Designing a nanobody against a Shewanella thioester dehydrase

A surface that mixes hydrocarbon, charged groups and exposed backbone poses a chemical problem: a binder must cover the greasy parts without burying polar groups that it cannot pair. The site on this Shewanella thioester dehydrase was such a surface, made of helix, strand and loops. All structures and effects described here came from calculation, and none was measured.

Target sequence: MIESQLPRVLERQVEEQQVRLLLALDAGLPFFQGHFPAQPVLPGVAQLDWAIRFGCDYFGYDAEVATLEVLKFQQLMLPDTKIELLLNNQPGQNKFSFSYQLGDSRFASGRVLLAKGEH

Starting nanobody: QVQLQESGGGLVQAGGSLRLSCAASGGIFEAYIMGWFRQAPGKEREFVAASLLSGVVRYYADSVRGRFTISRDNAKNTVYLEMNSLKPEDTAVYYCAALDFTGRQNRRVTEADFWGQGTQVTVSS

Folding the sequences together gives this model.
Amino acid sequence: MIESQLPRVLERQVEEQQVRLLLALDAGLPFFQGHFPAQPVLPGVAQLDWAIRFGCDYFGYDAEVATLEVLKFQQLMLPDTKIELLLNNQPGQNKFSFSYQLGDSRFASGRVLLAKGEH
Amino acid sequence: QVQLQESGGGLVQAGGSLRLSCAASGGIFEAYIMGWFRQAPGKEREFVAASLLSGVVRYYADSVRGRFTISRDNAKNTVYLEMNSLKPEDTAVYYCAALDFTGRQNRRVTEADFWGQGTQVTVSS
Repeated sequence: MIESQLPRVLERQVEEQQVRLLLALDAGLPFFQGHFPAQPVLPGVAQLDWAIRFGCDYFGYDAEVATLEVLKFQQLMLPDTKIELLLNNQPGQNKFSFSYQLGDSRFASGRVLLAKGEH
Repeated sequence: QVQLQESGGGLVQAGGSLRLSCAASGGIFEAYIMGWFRQAPGKEREFVAASLLSGVVRYYADSVRGRFTISRDNAKNTVYLEMNSLKPEDTAVYYCAALDFTGRQNRRVTEADFWGQGTQVTVSS
């Protein structure tokens, strides 16, 4: 059993309450195999998994989610593309937001409320 | 099309434990959030727990947090619900569910596209 693979990070800007990652959506990622054969696309669940794992790792949360809010999936994420993941922490509220975007294009976004505070 | 089959339900005394299993077939298992819902007689179906594809990210309803544990085994295309410290209020038909967000807007993680047939869990005093 192989754990879910995180994407390659091409650039990163890390601040105390904000993180910007430039991600490479390599066509070799397992998420593109079989989803879907006629048009490979990144599954929405992978987009969520990555955002939550990165956000929890950088902001110091355990990855047990209490609530997912304002989830939007607006454009498909395709293989062999680049995409920004923006993470913004709301310290003291056990909450951070994520946004997948590139330039003026918005791909997905949401807010994550964690069950436990930072540690 | 994804097909889901639950097992492991039964009768148990309060304070006891059960482990539910859900086998998935007919699709790419890793492309779905897998979860559990339950429905008691005369009530609306309610969310219990969900596991994102890595198994690292977990989500629980408040009523079961700390007592139930969701896990998944991607090699076996199976999701599990370990239920501990069971209470009579946990009595319900438990449904396995799968959700794909791809190409959909404003989806909640507590909504599902595919459902299993359900397995009865009865907790006696």

Residues are numbered sequentially along each chain, not by an antibody scheme. Initially the binder's CDR1 lay near target H35, CDR2 ran past target D49 to the backbone of A63 and V65, and CDR3 reached target L71 and F73. Each mutant changed binder residues in the best design so far, the incumbent, and was compared with it.

The first mutant combined S54G and R107M. S54 had hydrogen-bonded to target D49, while R107 only grazed target L71. The pair was predicted to be harmless, and the incumbent stayed. Glycine gave up the hydrogen bond and methionine remained peripheral, suggesting that this interface depended little on either original side chain.

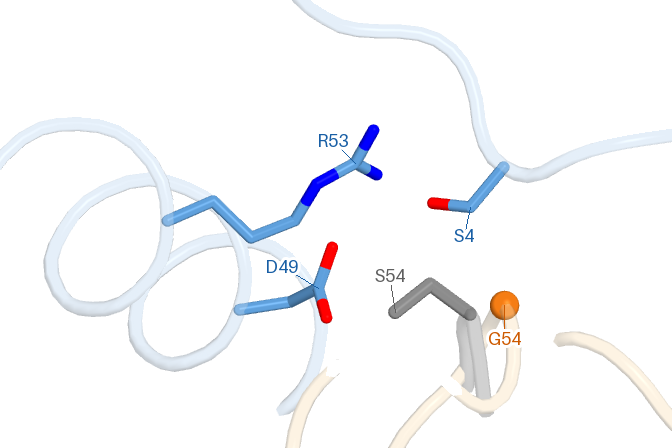
S54G is shown near target S4, D49 and R53, with the old side chain gray, the new one orange and target residues blue. The close-ups each come from a single predicted structure, whose polar contacts are dashed; the text counts only contacts that most of the models share.

I33D and R58S came next. I33 had rested on target V45; R58 had a salt bridge to target D62 and backbone hydrogen bonds to A63 and V65. The calculation disfavored the pair and found no reliable binding geometry. A carboxylate beside valine could have been costly, as could losing the salt bridge.

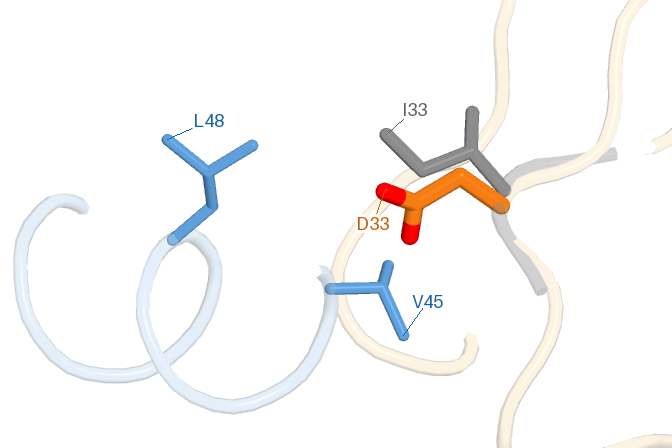
I33D is laid onto the earlier design's pose beside target V45 and L48.

V57T replaced a valine lying against target I52, and R104K an arginine skirting target F73. This mutant came out behind in the prediction, with its placement uncertain. Threonine resembles valine in shape, but its hydroxyl may have suited the hydrocarbon neighbor poorly.

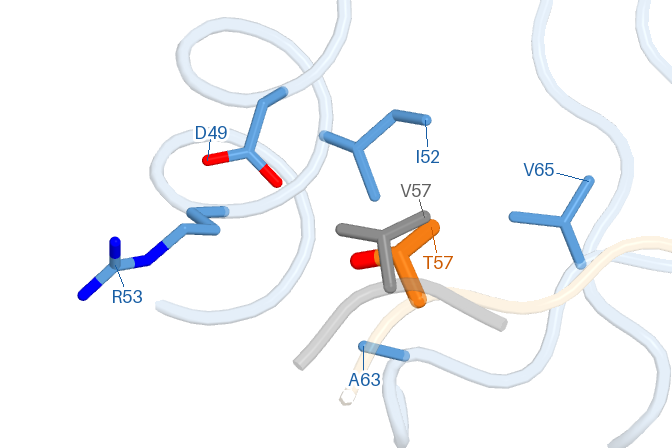
V57T is shown with target D49, I52, R53, A63 and V65.

N106Y changed a residue whose backbone hydrogen-bonded to target L71. Predicted binding was about the same, and the change was not kept. Tyrosine only brushed target L71 and K72, but binder Q105 gained a backbone bond to target F73, perhaps compensating for the one lost.

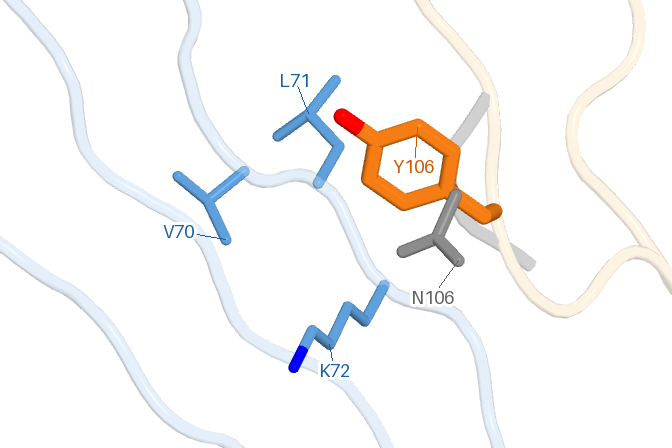
N106Y is shown with target V70, L71 and K72.

V57D revisited the contact with target I52, alongside G103I at a glycine just within reach of target L76. Together they were predicted to impair binding, and no dependable complex emerged. Charge beside I52 was a plausible cause, though isoleucine might also have strained CDR3.

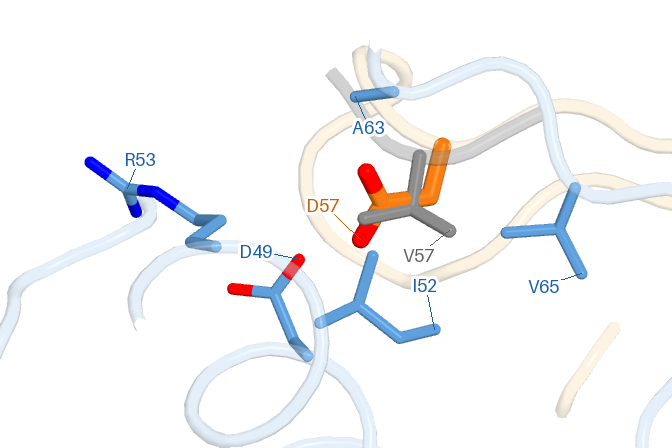
V57D is shown among target D49, I52, R53, A63 and V65.

L53S shortened a leucine that touched target S4, F31, A46 and D49. It was predicted to improve binding greatly and became the incumbent. Serine settled against target V45, and the backbone of binder S54 gained a hydrogen bond to target D49. The leucine had probably been too bulky to let CDR2 seat closely.

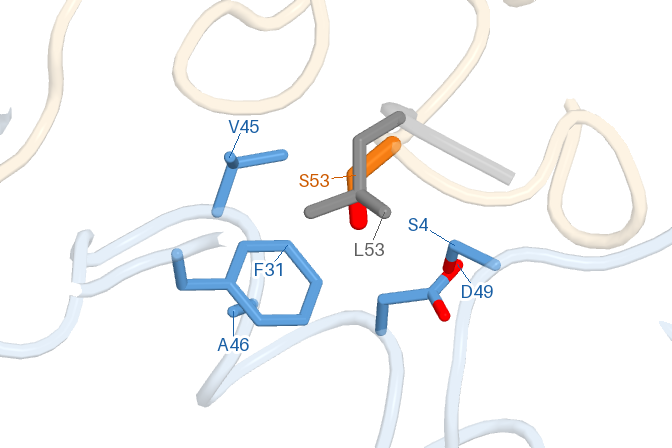
L53S is shown with target S4, F31, V45, A46 and D49.

S53P then replaced that serine beside target V45, while R58K changed the residue pairing with the backbone of target A63 and V65. The calculation favored the pair, and both were carried forward. Proline touched target V45 and D49, and lysine preserved the backbone pairing. The compact ring may have filled the space while steadying the loop, although its effect was not isolated.

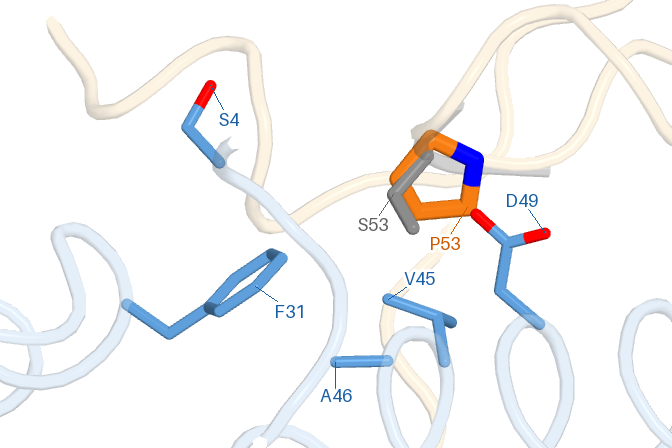
S53P is shown with target S4, F31, V45, A46 and D49.

Another mutant joined I28Q, Y32F and S54A. I28 had lain against target G34, Y32 had grazed target V45, and S54 now bonded to target D49 through side chain and backbone while touching target R53. It fell far behind in the prediction and could not be placed reliably. Losing the serine hydroxyl was a likely contributor, but the CDR1 changes may have shared the blame.

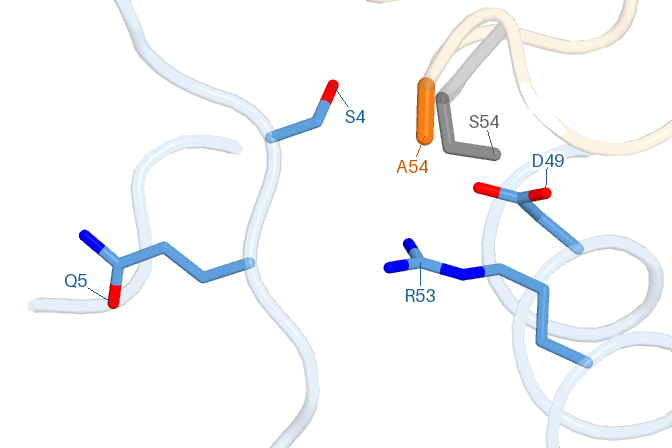
S54A is shown near target S4, Q5, D49 and R53.

S54G alone removed the same side chain from beside target D49 and R53. It was predicted to be harmful. Glycine held no lasting contact with the target. The change had been tolerated earlier alongside R107M, so the serine apparently mattered more once position 53 was smaller and its own backbone also engaged D49.

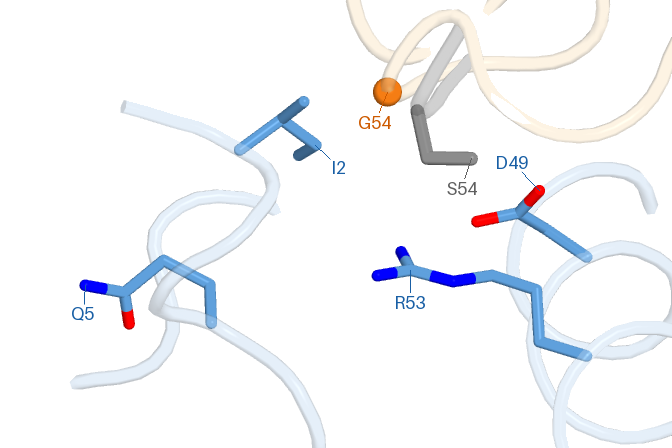
S54G is shown near target I2, Q5, D49 and R53.

Y32K altered a marginal contact with target V45, and L52M a leucine resting on target L48 and D49. The calculation strongly disfavored them. Both new residues kept the same neighbors, but CDR3 lost hydrogen bonds to the backbone of target G44 and L71. The local contacts did not explain this; an indirect shift of the loops was possible.

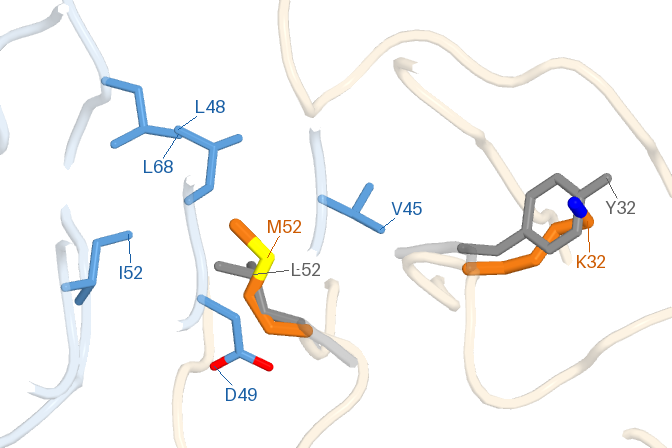
L52M and Y32K are shown with target V45, L48, D49, I52 and L68.

E30S, I33A and V56I were made together. E30 had skirted target F31 and V45, I33 had rested on target V45, and V56 on target R53. This mutant came out ahead in the prediction and became the incumbent. Serine reached target E3, alanine eased away from V45, and isoleucine stayed on R53. Removing bulk, or negative charge near E3, might have helped, but no single change could be credited.

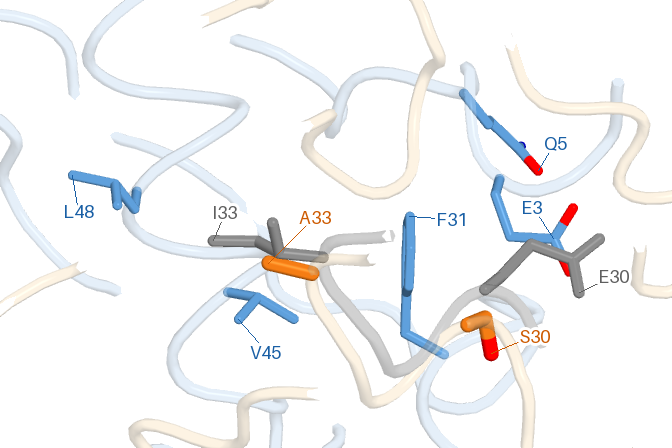
E30S and I33A are shown with target E3, Q5, F31, V45 and L48.

P53L restored leucine where proline touched target V45 and D49. It was predicted to impair binding. Leucine reached further, adding target E3, F31 and A46, so more contact did not mean a better fit. As with L53S, the result suggested a space suited to a compact residue.

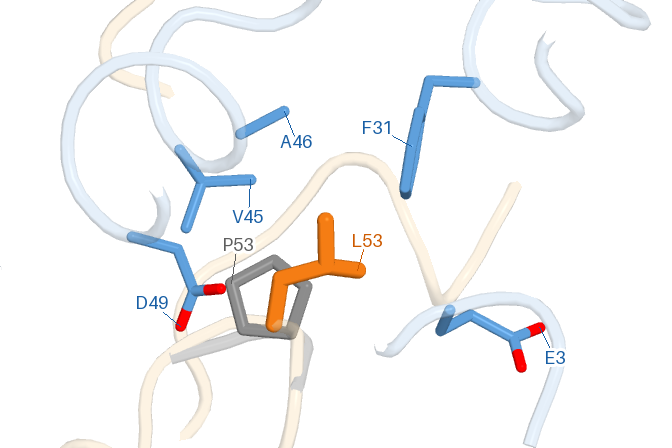
P53L is shown with target E3, F31, V45, A46 and D49.

A31R enlarged a residue touching target H35 and P43, while F101G removed a ring lying against target G44, V45, L48 and F73. The pair was predicted to be helpful, and both were kept. Arginine hydrogen-bonded to the backbone of target F31 and still touched P43. Binder G101 made a backbone bond with target G44, and binder D100 gained one with target V45. Removing the ring may have let the main chains approach, though the arginine could also have supplied the gain.

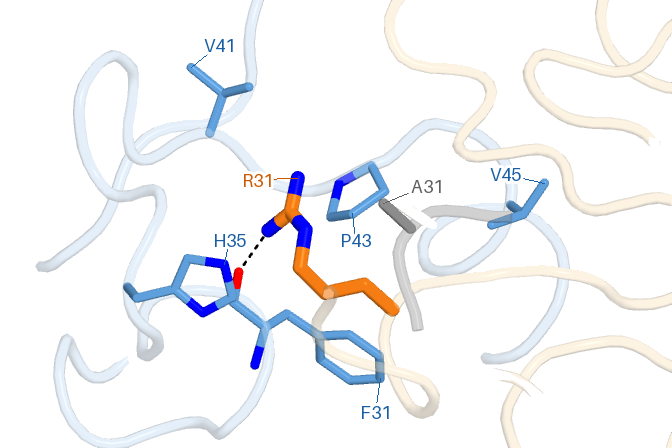
A31R is shown with target F31, H35, V41, P43 and V45.

R31V removed that arginine from target F31 and P43, and D100L changed a residue bonded through its backbone to target G44 and V45. The prediction was essentially level, so the incumbent remained. Valine touched target P30 and F31; leucine kept the backbone bonds and met target H35 and P43. Nonpolar contact may have offset the lost arginine bond.

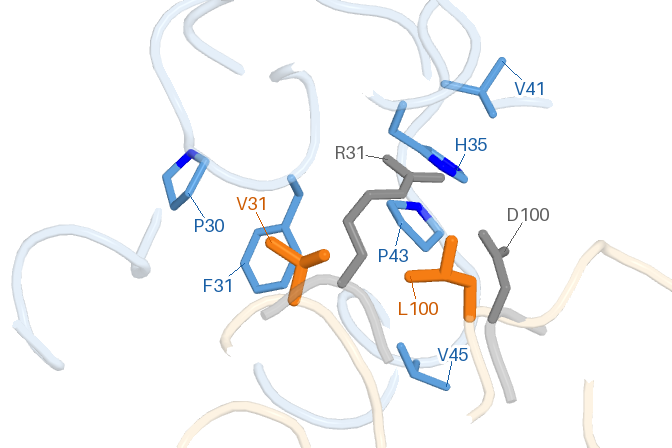
R31V and D100L are shown with target P30, F31, H35, V41, P43 and V45.

V57P, Y59R and D100Y followed. V57 had touched target I52 and R53, Y59 target V65, and D100 the backbone of target G44 and V45. The calculation heavily disfavored this mutant and gave no trustworthy arrangement. Proline might have distorted the segment pairing with target A63 and V65, but the added charge or the large ring could also have been responsible.

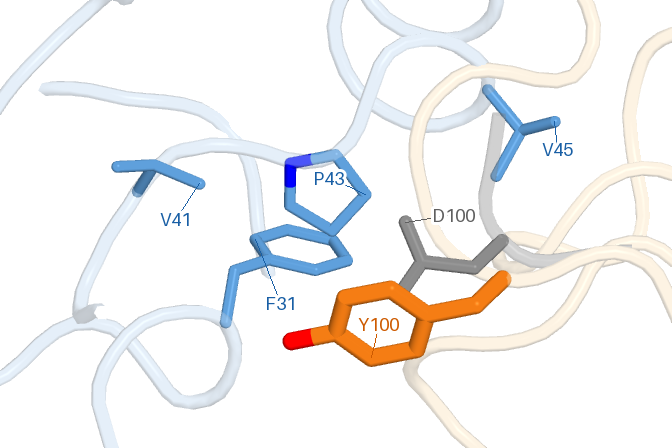
D100Y is laid onto the earlier design's pose near target F31, V41, P43 and V45.

D100L, at the backbone contact with target G44 and V45, was then paired with R104G, at the fringe of target F73. These changes were predicted to be harmless but were not adopted. Leucine lay against target P43 without the former backbone bonds, and glycine made no persistent contact. Neither original side chain appeared essential.

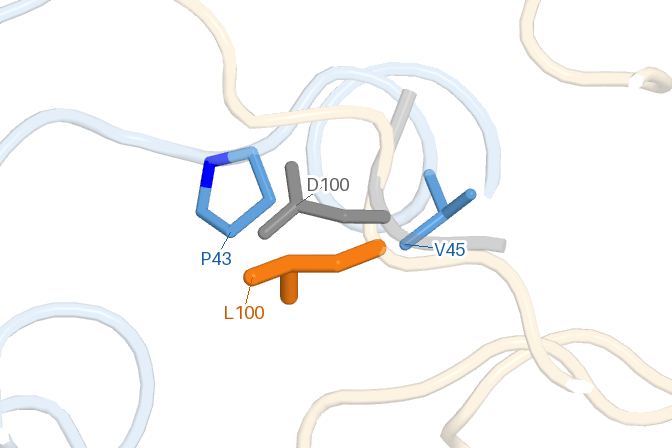
D100L is shown beside target P43 and V45.

R31M replaced the arginine at target F31 and P43, and I56L the isoleucine on target R53. The mutant came out behind in the prediction. Methionine touched target H35 without a hydrogen bond, while leucine stayed on R53. Since R31V had been tolerated alongside D100L, the lost bond was an incomplete explanation; the altered branching at position 56 may have mattered.

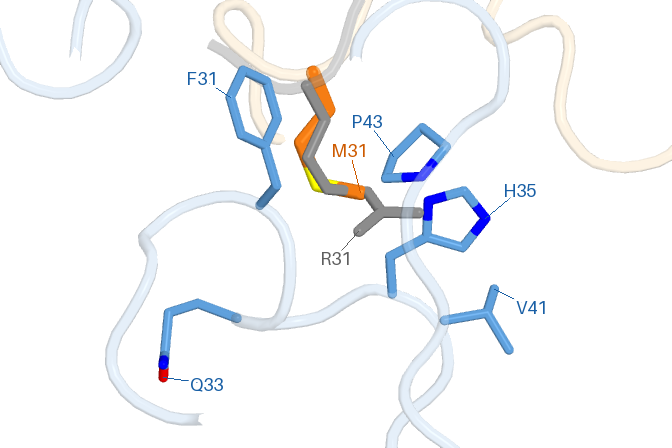
R31M is shown with target F31, Q33, H35, V41 and P43.

S54F changed the serine engaging target D49 and R53, and T102Q a threonine against target V41. They were predicted to impair binding severely. Phenylalanine met target Q5 and F31 instead, glutamine only brushed target P43 and G44, and binder D100 lost its bond to target V45. The ring probably could not replace the polar anchor, in keeping with S54G on the later incumbents' CDR2 arrangement.

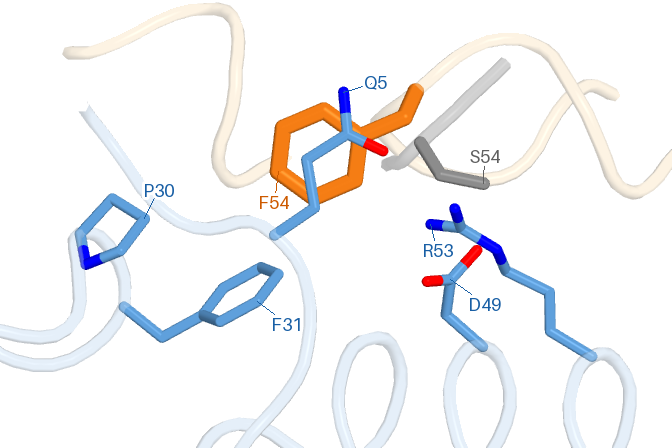
S54F is shown with target Q5, P30, F31, D49 and R53.

The best design overall was the mutant that introduced A31R and F101G, which also carried E30S, I33A, L53P, V56I and R58K. It came out far ahead of the start in the prediction, with a confidently modelled interface.

Final nanobody: QVQLQESGGGLVQAGGSLRLSCAASGGIFSRYAMGWFRQAPGKEREFVAASLPSGIVKYYADSVRGRFTISRDNAKNTVYLEMNSLKPEDTAVYYCAALDGTGRQNRRVTEADFWGQGTQVTVSS

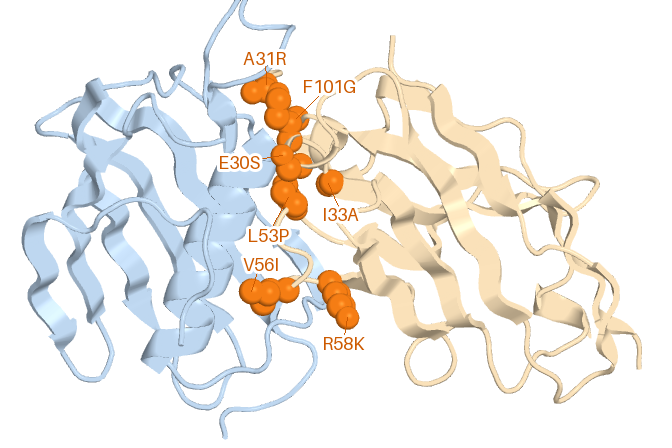
The whole final complex is shown with the target pale blue, the binder pale orange and side chains that differ from the start as orange spheres.

For this target, the predictions favored a close-fitting CDR2, with compact proline or serine at binder position 53 and serine at 54 to hydrogen-bond with target D49. Around them, nonpolar binder L52, I56 and V57 covered target L48, I52 and the stalk of R53. Binder K58 paired with the backbone of target A63 and V65, and framework R65 formed a salt bridge with target E64. The favored CDR3 offered backbone at positions 100 and 101 to target G44 and V45, with glycine at 101. Binder R31 reached the backbone of target F31, although valine was tolerated there alongside D100L.

The clearest things to avoid, by calculation, were leucine at binder position 53 and loss of S54 once CDR2 was seated. Polar residues or proline at 57, aspartate at 33, and Y32K with L52M were also disfavored, though only in combinations that left individual effects uncertain.